Researcher: The target is chorismate mutase from Spirochaetota: MPILKKLLDVRGAISFKEDNYSSIESAILKFFSVFFNKNKLKNANILSVIVVAPPSLKSCYPCSILRKNGFTFPCITVSDILVDGTPQNILRFLIRIKSHRKVEALYLEEAENLLRNIDKNNTES

The starting nanobody, numbered sequentially, is: QVQLVESGGGLVQPGGSLRLSCVASGFTLKNYIMNWFRQAPGKEREFVAGVGNSGGNTYYADSVKGRFTVSRDDAKNTVYLQMNSLKPEDTGVYYCKRFNVNDPEALWGQGTQVTVSS

Folding the sequences together gives this model.
Amino acid sequence: MPILKKLLDVRGAISFKEDNYSSIESAILKFFSVFFNKNKLKNANILSVIVVAPPSLKSCYPCSILRKNGFTFPCITVSDILVDGTPQNILRFLIRIKSHRKVEALYLEEAENLLRNIDKNNTES
Amino acid sequence: QVQLVESGGGLVQPGGSLRLSCVASGFTLKNYIMNWFRQAPGKEREFVAGVGNSGGNTYYADSVKGRFTVSRDDAKNTVYLQMNSLKPEDTGVYYCKRFNVNDPEALWGQGTQVTVSS
Repeated sequence: MPILKKLLDVRGAISFKEDNYSSIESAILKFFSVFFNKNKLKNANILSVIVVAPPSLKSCYPCSILRKNGFTFPCITVSDILVDGTPQNILRFLIRIKSHRKVEALYLEEAENLLRNIDKNNTES
Repeated sequence: QVQLVESGGGLVQPGGSLRLSCVASGFTLKNYIMNWFRQAPGKEREFVAGVGNSGGNTYYADSVKGRFTVSRDDAKNTVYLQMNSLKPEDTGVYYCKRFNVNDPEALWGQGTQVTVSS
């Protein structure tokens, strides 16, 4: 029997240092370099990406950075809602993947705190 | 024949420095994002540092920020990793990787051993 690939929706996040092109590009490249290597992925595995940016982000479109760097999958950037106390330096990702293996979520930099808090509070998905 | 060859590894005491080189042949480095990974015995390869194509934009694992510096010299088809303030935890085989999202066969070098021990 051929190995059946599954459709998976995987979350991830990374923080950025400043709202400028260089900092956002560094965050995006780090996230996707680590995510692809960790999960043994290529462009063909990625069906779509939604990038959730903080409402305060003004410097650039994260999806444009992805396209410039050879990521050809469909990508749209959306604004998060503004909730008091929420950090404004985190990019979040919802990634739709076609894979025959389990794909692990990835939380990097200050976004690791999101993962730890979620585990303590019975994961809110 | 496309390859990456790392060099510059060795044995160094804690607090010391090493400079690794990764020379690309068979392709032009300029158009590729380049990463450094490392692997300790019995562990999976872990991300260390990366440098974007043209423009020199760099990014690092948290464990090496402020101590390691990645750079590229596209005229020499070479990527460098300057490692300062080395710790025993930095011990491992260091690999250079060409990051290509369209190539299912990622290109890795053969690695260079770095050992930090008193």

Modeller: All structures and outcomes here are computed predictions, not laboratory measurements.

Researcher: What does G52→M + V101→F do to the nanobody?

Modeller: It ranks far worse, with no reliable placement on the target. G52 in CDR2 only grazes target L29, while V101 in CDR3 rests against target F36, N43 and F71. Both replacements are bulkier, so either could crowd the interface.

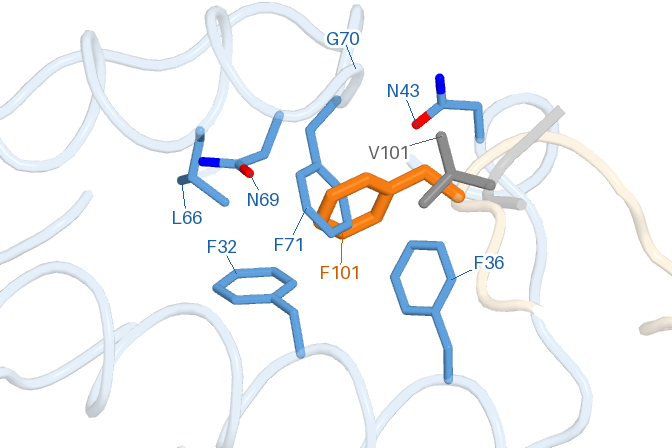
V101→F overlaid near target F36, N43 and F71, with the old side chain gray, the new one orange and target residues blue. In every panel, a dashed line is a polar contact in that particular model; the text follows the consensus of the predictions, so the two can differ.

Researcher: And N35→R + P104→E?

Modeller: This pair is expected to hurt badly, and no convincing complex emerges. N35 in CDR1 brushes target S33, where arginine may be too long. P104 in CDR3 lies against target K42; glutamate could in principle pair with that lysine, but the combination shows no benefit.

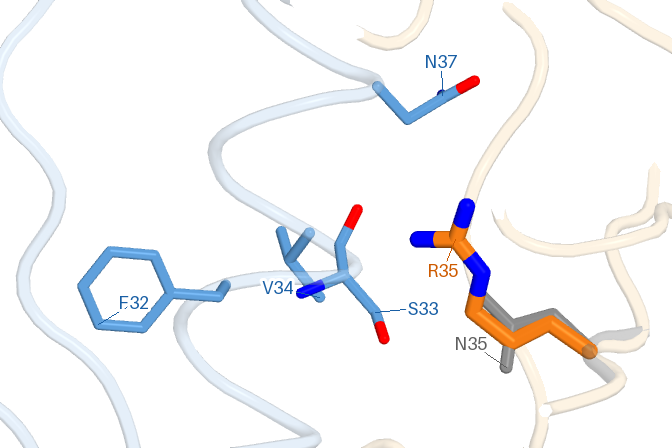
N35→R overlaid near target F32, S33, V34 and N37.

Researcher: What about I33→T + N53→A + P104→N?

Modeller: The design ranks far worse and docks differently. Binder I33 and N53 start at the edge of target N69; their replacements instead meet target P87 and E110, respectively. Binder N104 has no lasting partner. These contacts describe the move without revealing its cause.

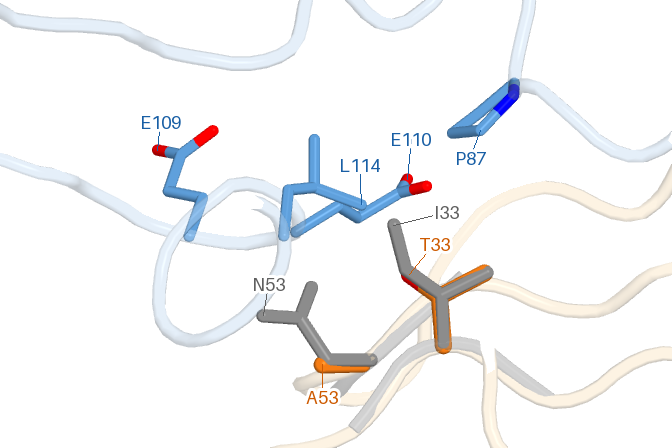
I33→T and N53→A in an overlay with target P87, E109, E110 and L114.

Researcher: How does I33→M + F99→Y fare?

Modeller: Far worse, without a dependable pose. F99 in CDR3 sits against target S33, F36 and F71, a largely nonpolar patch where tyrosine's hydroxyl might lack a partner. The methionine, replacing a light touch on target L29, S33 and N69, could also be responsible.

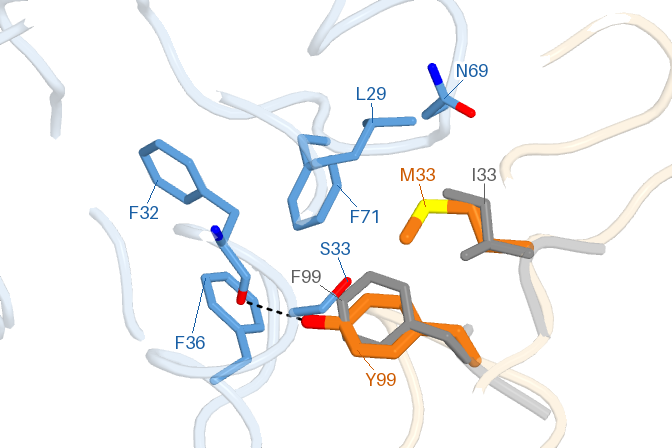
F99→Y and I33→M beside target L29, S33, F36 and F71.

Researcher: Suppose it is I33→F + F99→Y.

Modeller: That also ranks far worse, and the placement is again uncertain. The shared tyrosine is a suspect, but every substitution of binder I33 so far also belongs to a losing design, so the two cannot be separated.

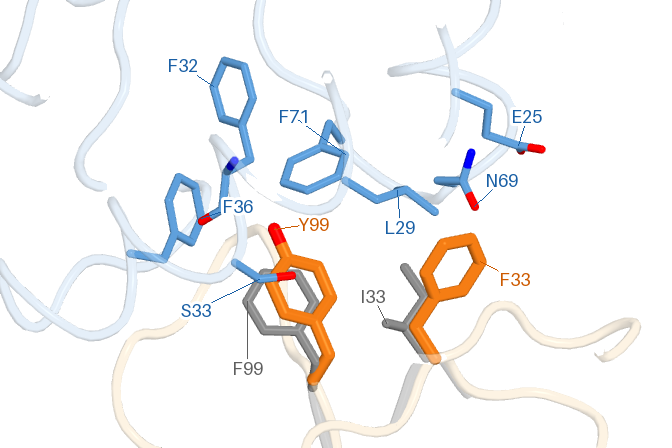
F99→Y and I33→F overlaid near target L29, F32, F36 and F71.

Researcher: What happens with N57→D + N102→D?

Modeller: A large loss is predicted, with no credible pose. N57 in CDR2 hydrogen-bonds to target S22, E25 and S26, and N102 in CDR3 to target N43. Aspartate cannot donate hydrogen bonds as asparagine does, and at binder position 57 it would probably repel target E25.

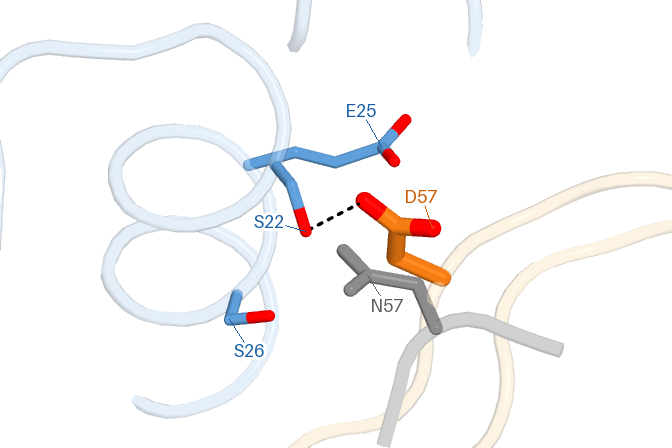
N57→D beside target S22, E25 and S26.

Researcher: And N53→S + Y59→D?

Modeller: The ranking falls steeply, and the nanobody finds no clear position. Binder N53 merely skims target N69, but Y59 in CDR2 lies across target L29 and K30 and hydrogen-bonds to target S33. A short, charged aspartate is unlikely to replace that broad ring.

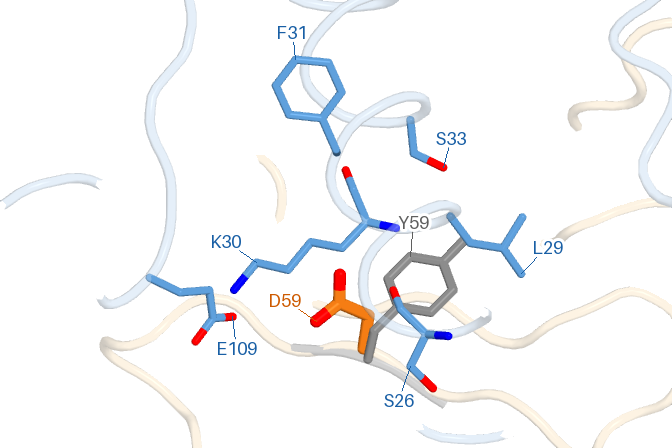
Y59→D overlaid near target S26, L29, K30 and S33.

Researcher: What does G52→S + S54→T + N102→G give?

Modeller: It ranks better and becomes the working design. In CDR2, T54 hydrogen-bonds to target E25, where serine had no steady partner, and S52 lightly touches target E25, L29 and N69. Binder G102 keeps a bond to target N43, now through its backbone.

Hydrogen bonds shift elsewhere too: binder N35 replaces Y59 as the partner of target S33, the binder's R45 backbone replaces K97 at target N37, and binder V101 loses its backbone bond to target N43. No single mutation can take the credit.

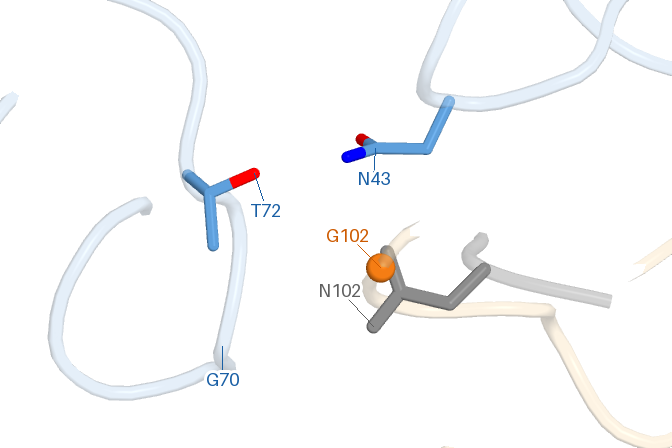
N102→G beside target N43, G70 and T72.

Researcher: On that working design, what about G55→S + F99→M?

Modeller: These are expected to help, and both are kept. S55 in CDR2 hydrogen-bonds to target E25, where glycine made no lasting contact. Binder M99 covers the same target residues as the phenylalanine: F32, S33, F36 and F71. Methionine is flexible and, unlike tyrosine, adds no hydroxyl, which may suit this patch. Binder S52 and T54 also gain bonds to target N69, and binder Y59 regains its bond to target S33.

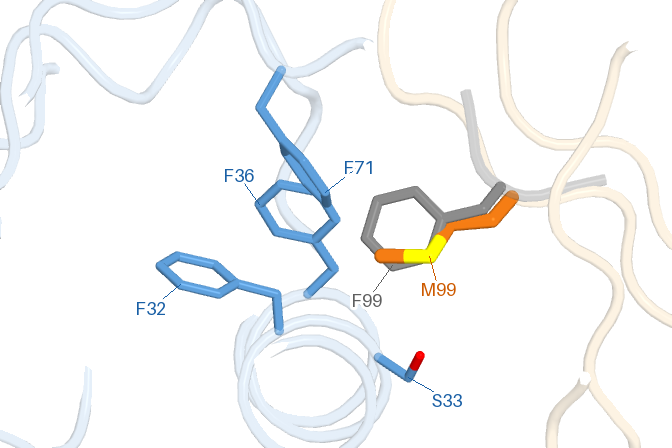
F99→M among target F32, S33, F36 and F71.

Researcher: How about P104→A + A106→D?

Modeller: The pair ranks better and joins the working design. Neither CDR3 position has a steady contact beforehand; afterward A104 just brushes target K42 and D106 still has no partner. However, binder N100 now leans on target K42 and bonds backbone to backbone with target N43, while binder I33 settles against target L29. The benefit may be indirect, through the loop's shape.

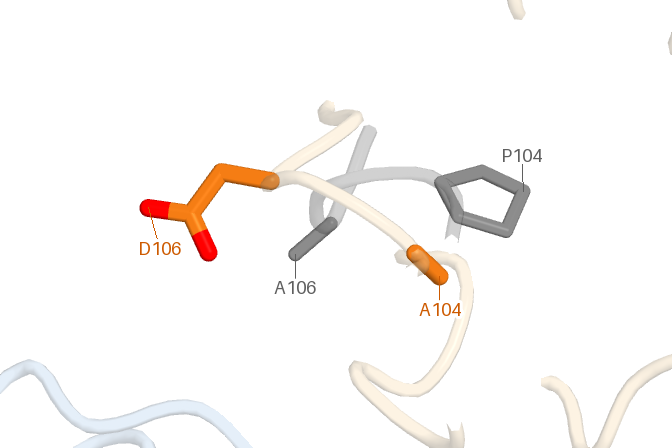
P104→A and A106→D, with no target residue near enough to show.

Researcher: What comes of S55→D + N57→D + Y59→I?

Modeller: It ranks far below the working design and has no trustworthy pose. Binder S55 bonds to target E25, and binder N57 to target S22 and S26, so the aspartates would crowd negative charge around that glutamate. Isoleucine also cannot supply binder Y59's hydrogen bond to target S33.

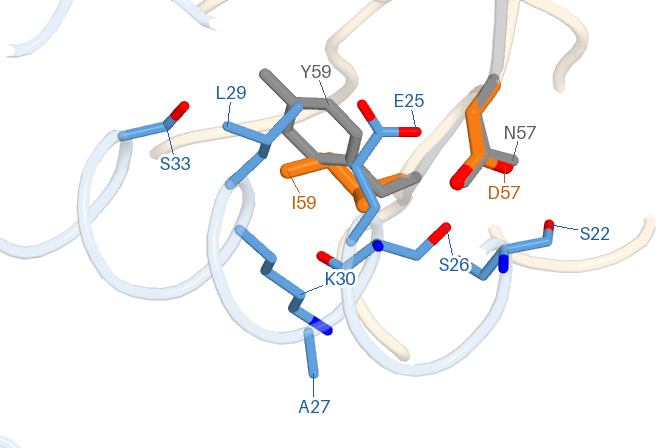
Y59→I and N57→D overlaid near target S22, E25, S26, L29 and K30.

Researcher: And Y59→S + G102→V + A104→I?

Modeller: A heavy loss is expected, with the docking unresolved. Serine removes the ring covering target S26, L29 and K30. Binder G102 now pairs its backbone with target G70, an approach that valine might obstruct. Isoleucine adds bulk where alanine only grazes target K42.

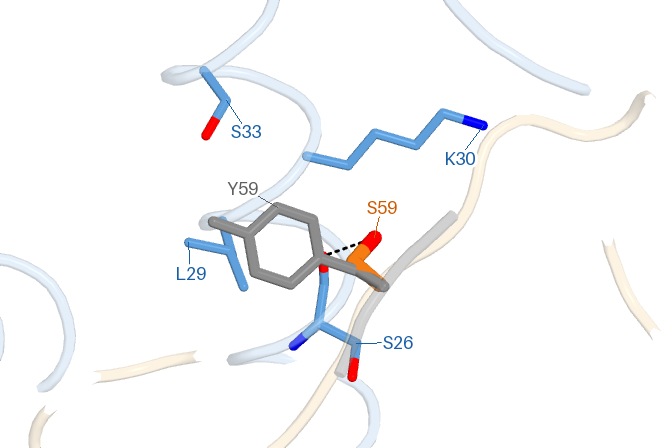
Y59→S beside target S26, L29, K30 and S33.

Researcher: What about S52→D + Y59→N + A104→K?

Modeller: This ranks far worse, in a different pose. Binder S52's hydrogen bond to target N69 gives way to a salt bridge between D52 and target K30, unfavorably close to target E109. Binder N59 and K104 make no steady contacts. A new salt bridge evidently need not compensate for losing the original fit.

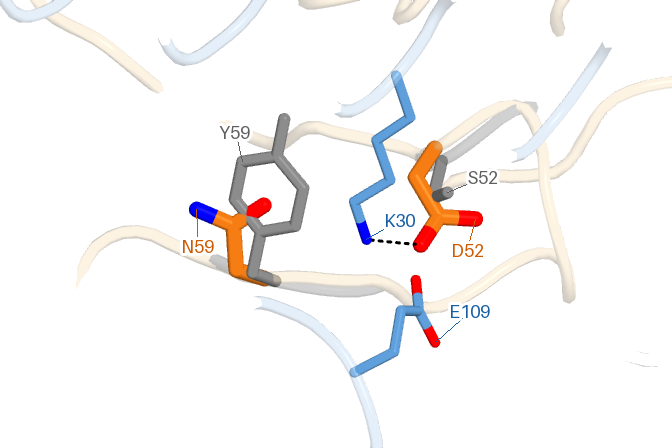
S52→D and Y59→N in an overlay with target K30 and E109.

Researcher: How does N53→T + Y59→Q + N100→D do?

Modeller: It is expected to hurt considerably. Binder T53 gains a hydrogen bond to target N69, but binder S52 loses its own. Binder Q59 still reaches target S26 and K30, yet lacks tyrosine's contact with L29 and bond to S33. Binder N100 lies against target F36 and K42 and bonds to the backbone of target L41 and N43; aspartate retains only faint contact, perhaps partly because its side chain cannot donate a hydrogen bond.

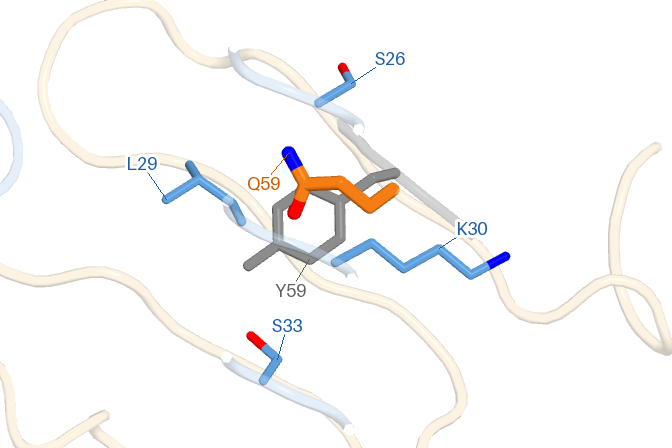
Y59→Q beside target S26, L29, K30 and S33.

Researcher: And T58→A + N100→K?

Modeller: The result ranks worse, so the working design stays. In CDR2, T58's backbone bond to target S26 fades to a light touch with alanine. Binder K100 holds none of asparagine's contacts, and binder G102 loses its bond to target G70. With both aspartate and lysine losing contacts there, a compact, neutral amide appears to fit better, though neither change comes alone.

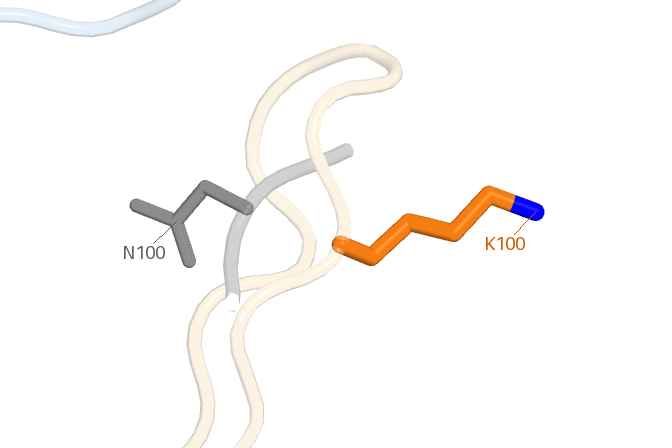
N100→K in an overlay, with no target residue near enough to show.

Researcher: Which design is best overall?

Modeller: The one carrying G52→S + S54→T + G55→S + F99→M + N102→G + P104→A + A106→D. It ranks far better than the start, with a confidently predicted interface.

Its sequence is: QVQLVESGGGLVQPGGSLRLSCVASGFTLKNYIMNWFRQAPGKEREFVAGVSNTSGNTYYADSVKGRFTVSRDDAKNTVYLQMNSLKPEDTGVYYCKRMNVGDAEDLWGQGTQVTVSS

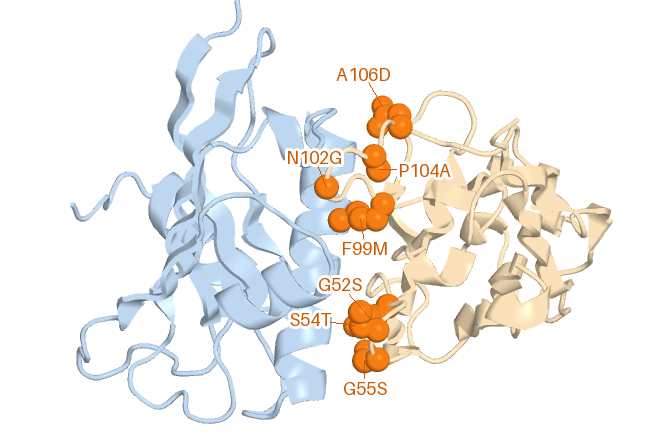
The final complex, with the target pale blue, the binder pale orange and side chains that differ from the start as orange spheres.

Researcher: What does this target want from a binder?

Modeller: The predictions favor small, neutral hydrogen-bonding side chains in CDR2: S52 and T54 toward target N69, S55 toward target E25, and N57 toward target S22 and S26. They favor tyrosine at binder position 59, spanning target S26, L29, K30 and S33; every design replacing it ranks far worse, though always with other mutations.

In CDR3, they favor nonpolar M99 against target F32, F36 and F71, V101 against target F71, N100 along target L41 to N43, and glycine at 102 beside target G70. Binder I33, F37 and F47 add packing, while binder D62, K65 and E105 form salt bridges with target K30, E109 and K42, respectively.

The predictions argue against aspartates near target E25, charge at binder position 100, and extra bulk at binder positions 52 and 102, although these cautions all rest on combined mutations.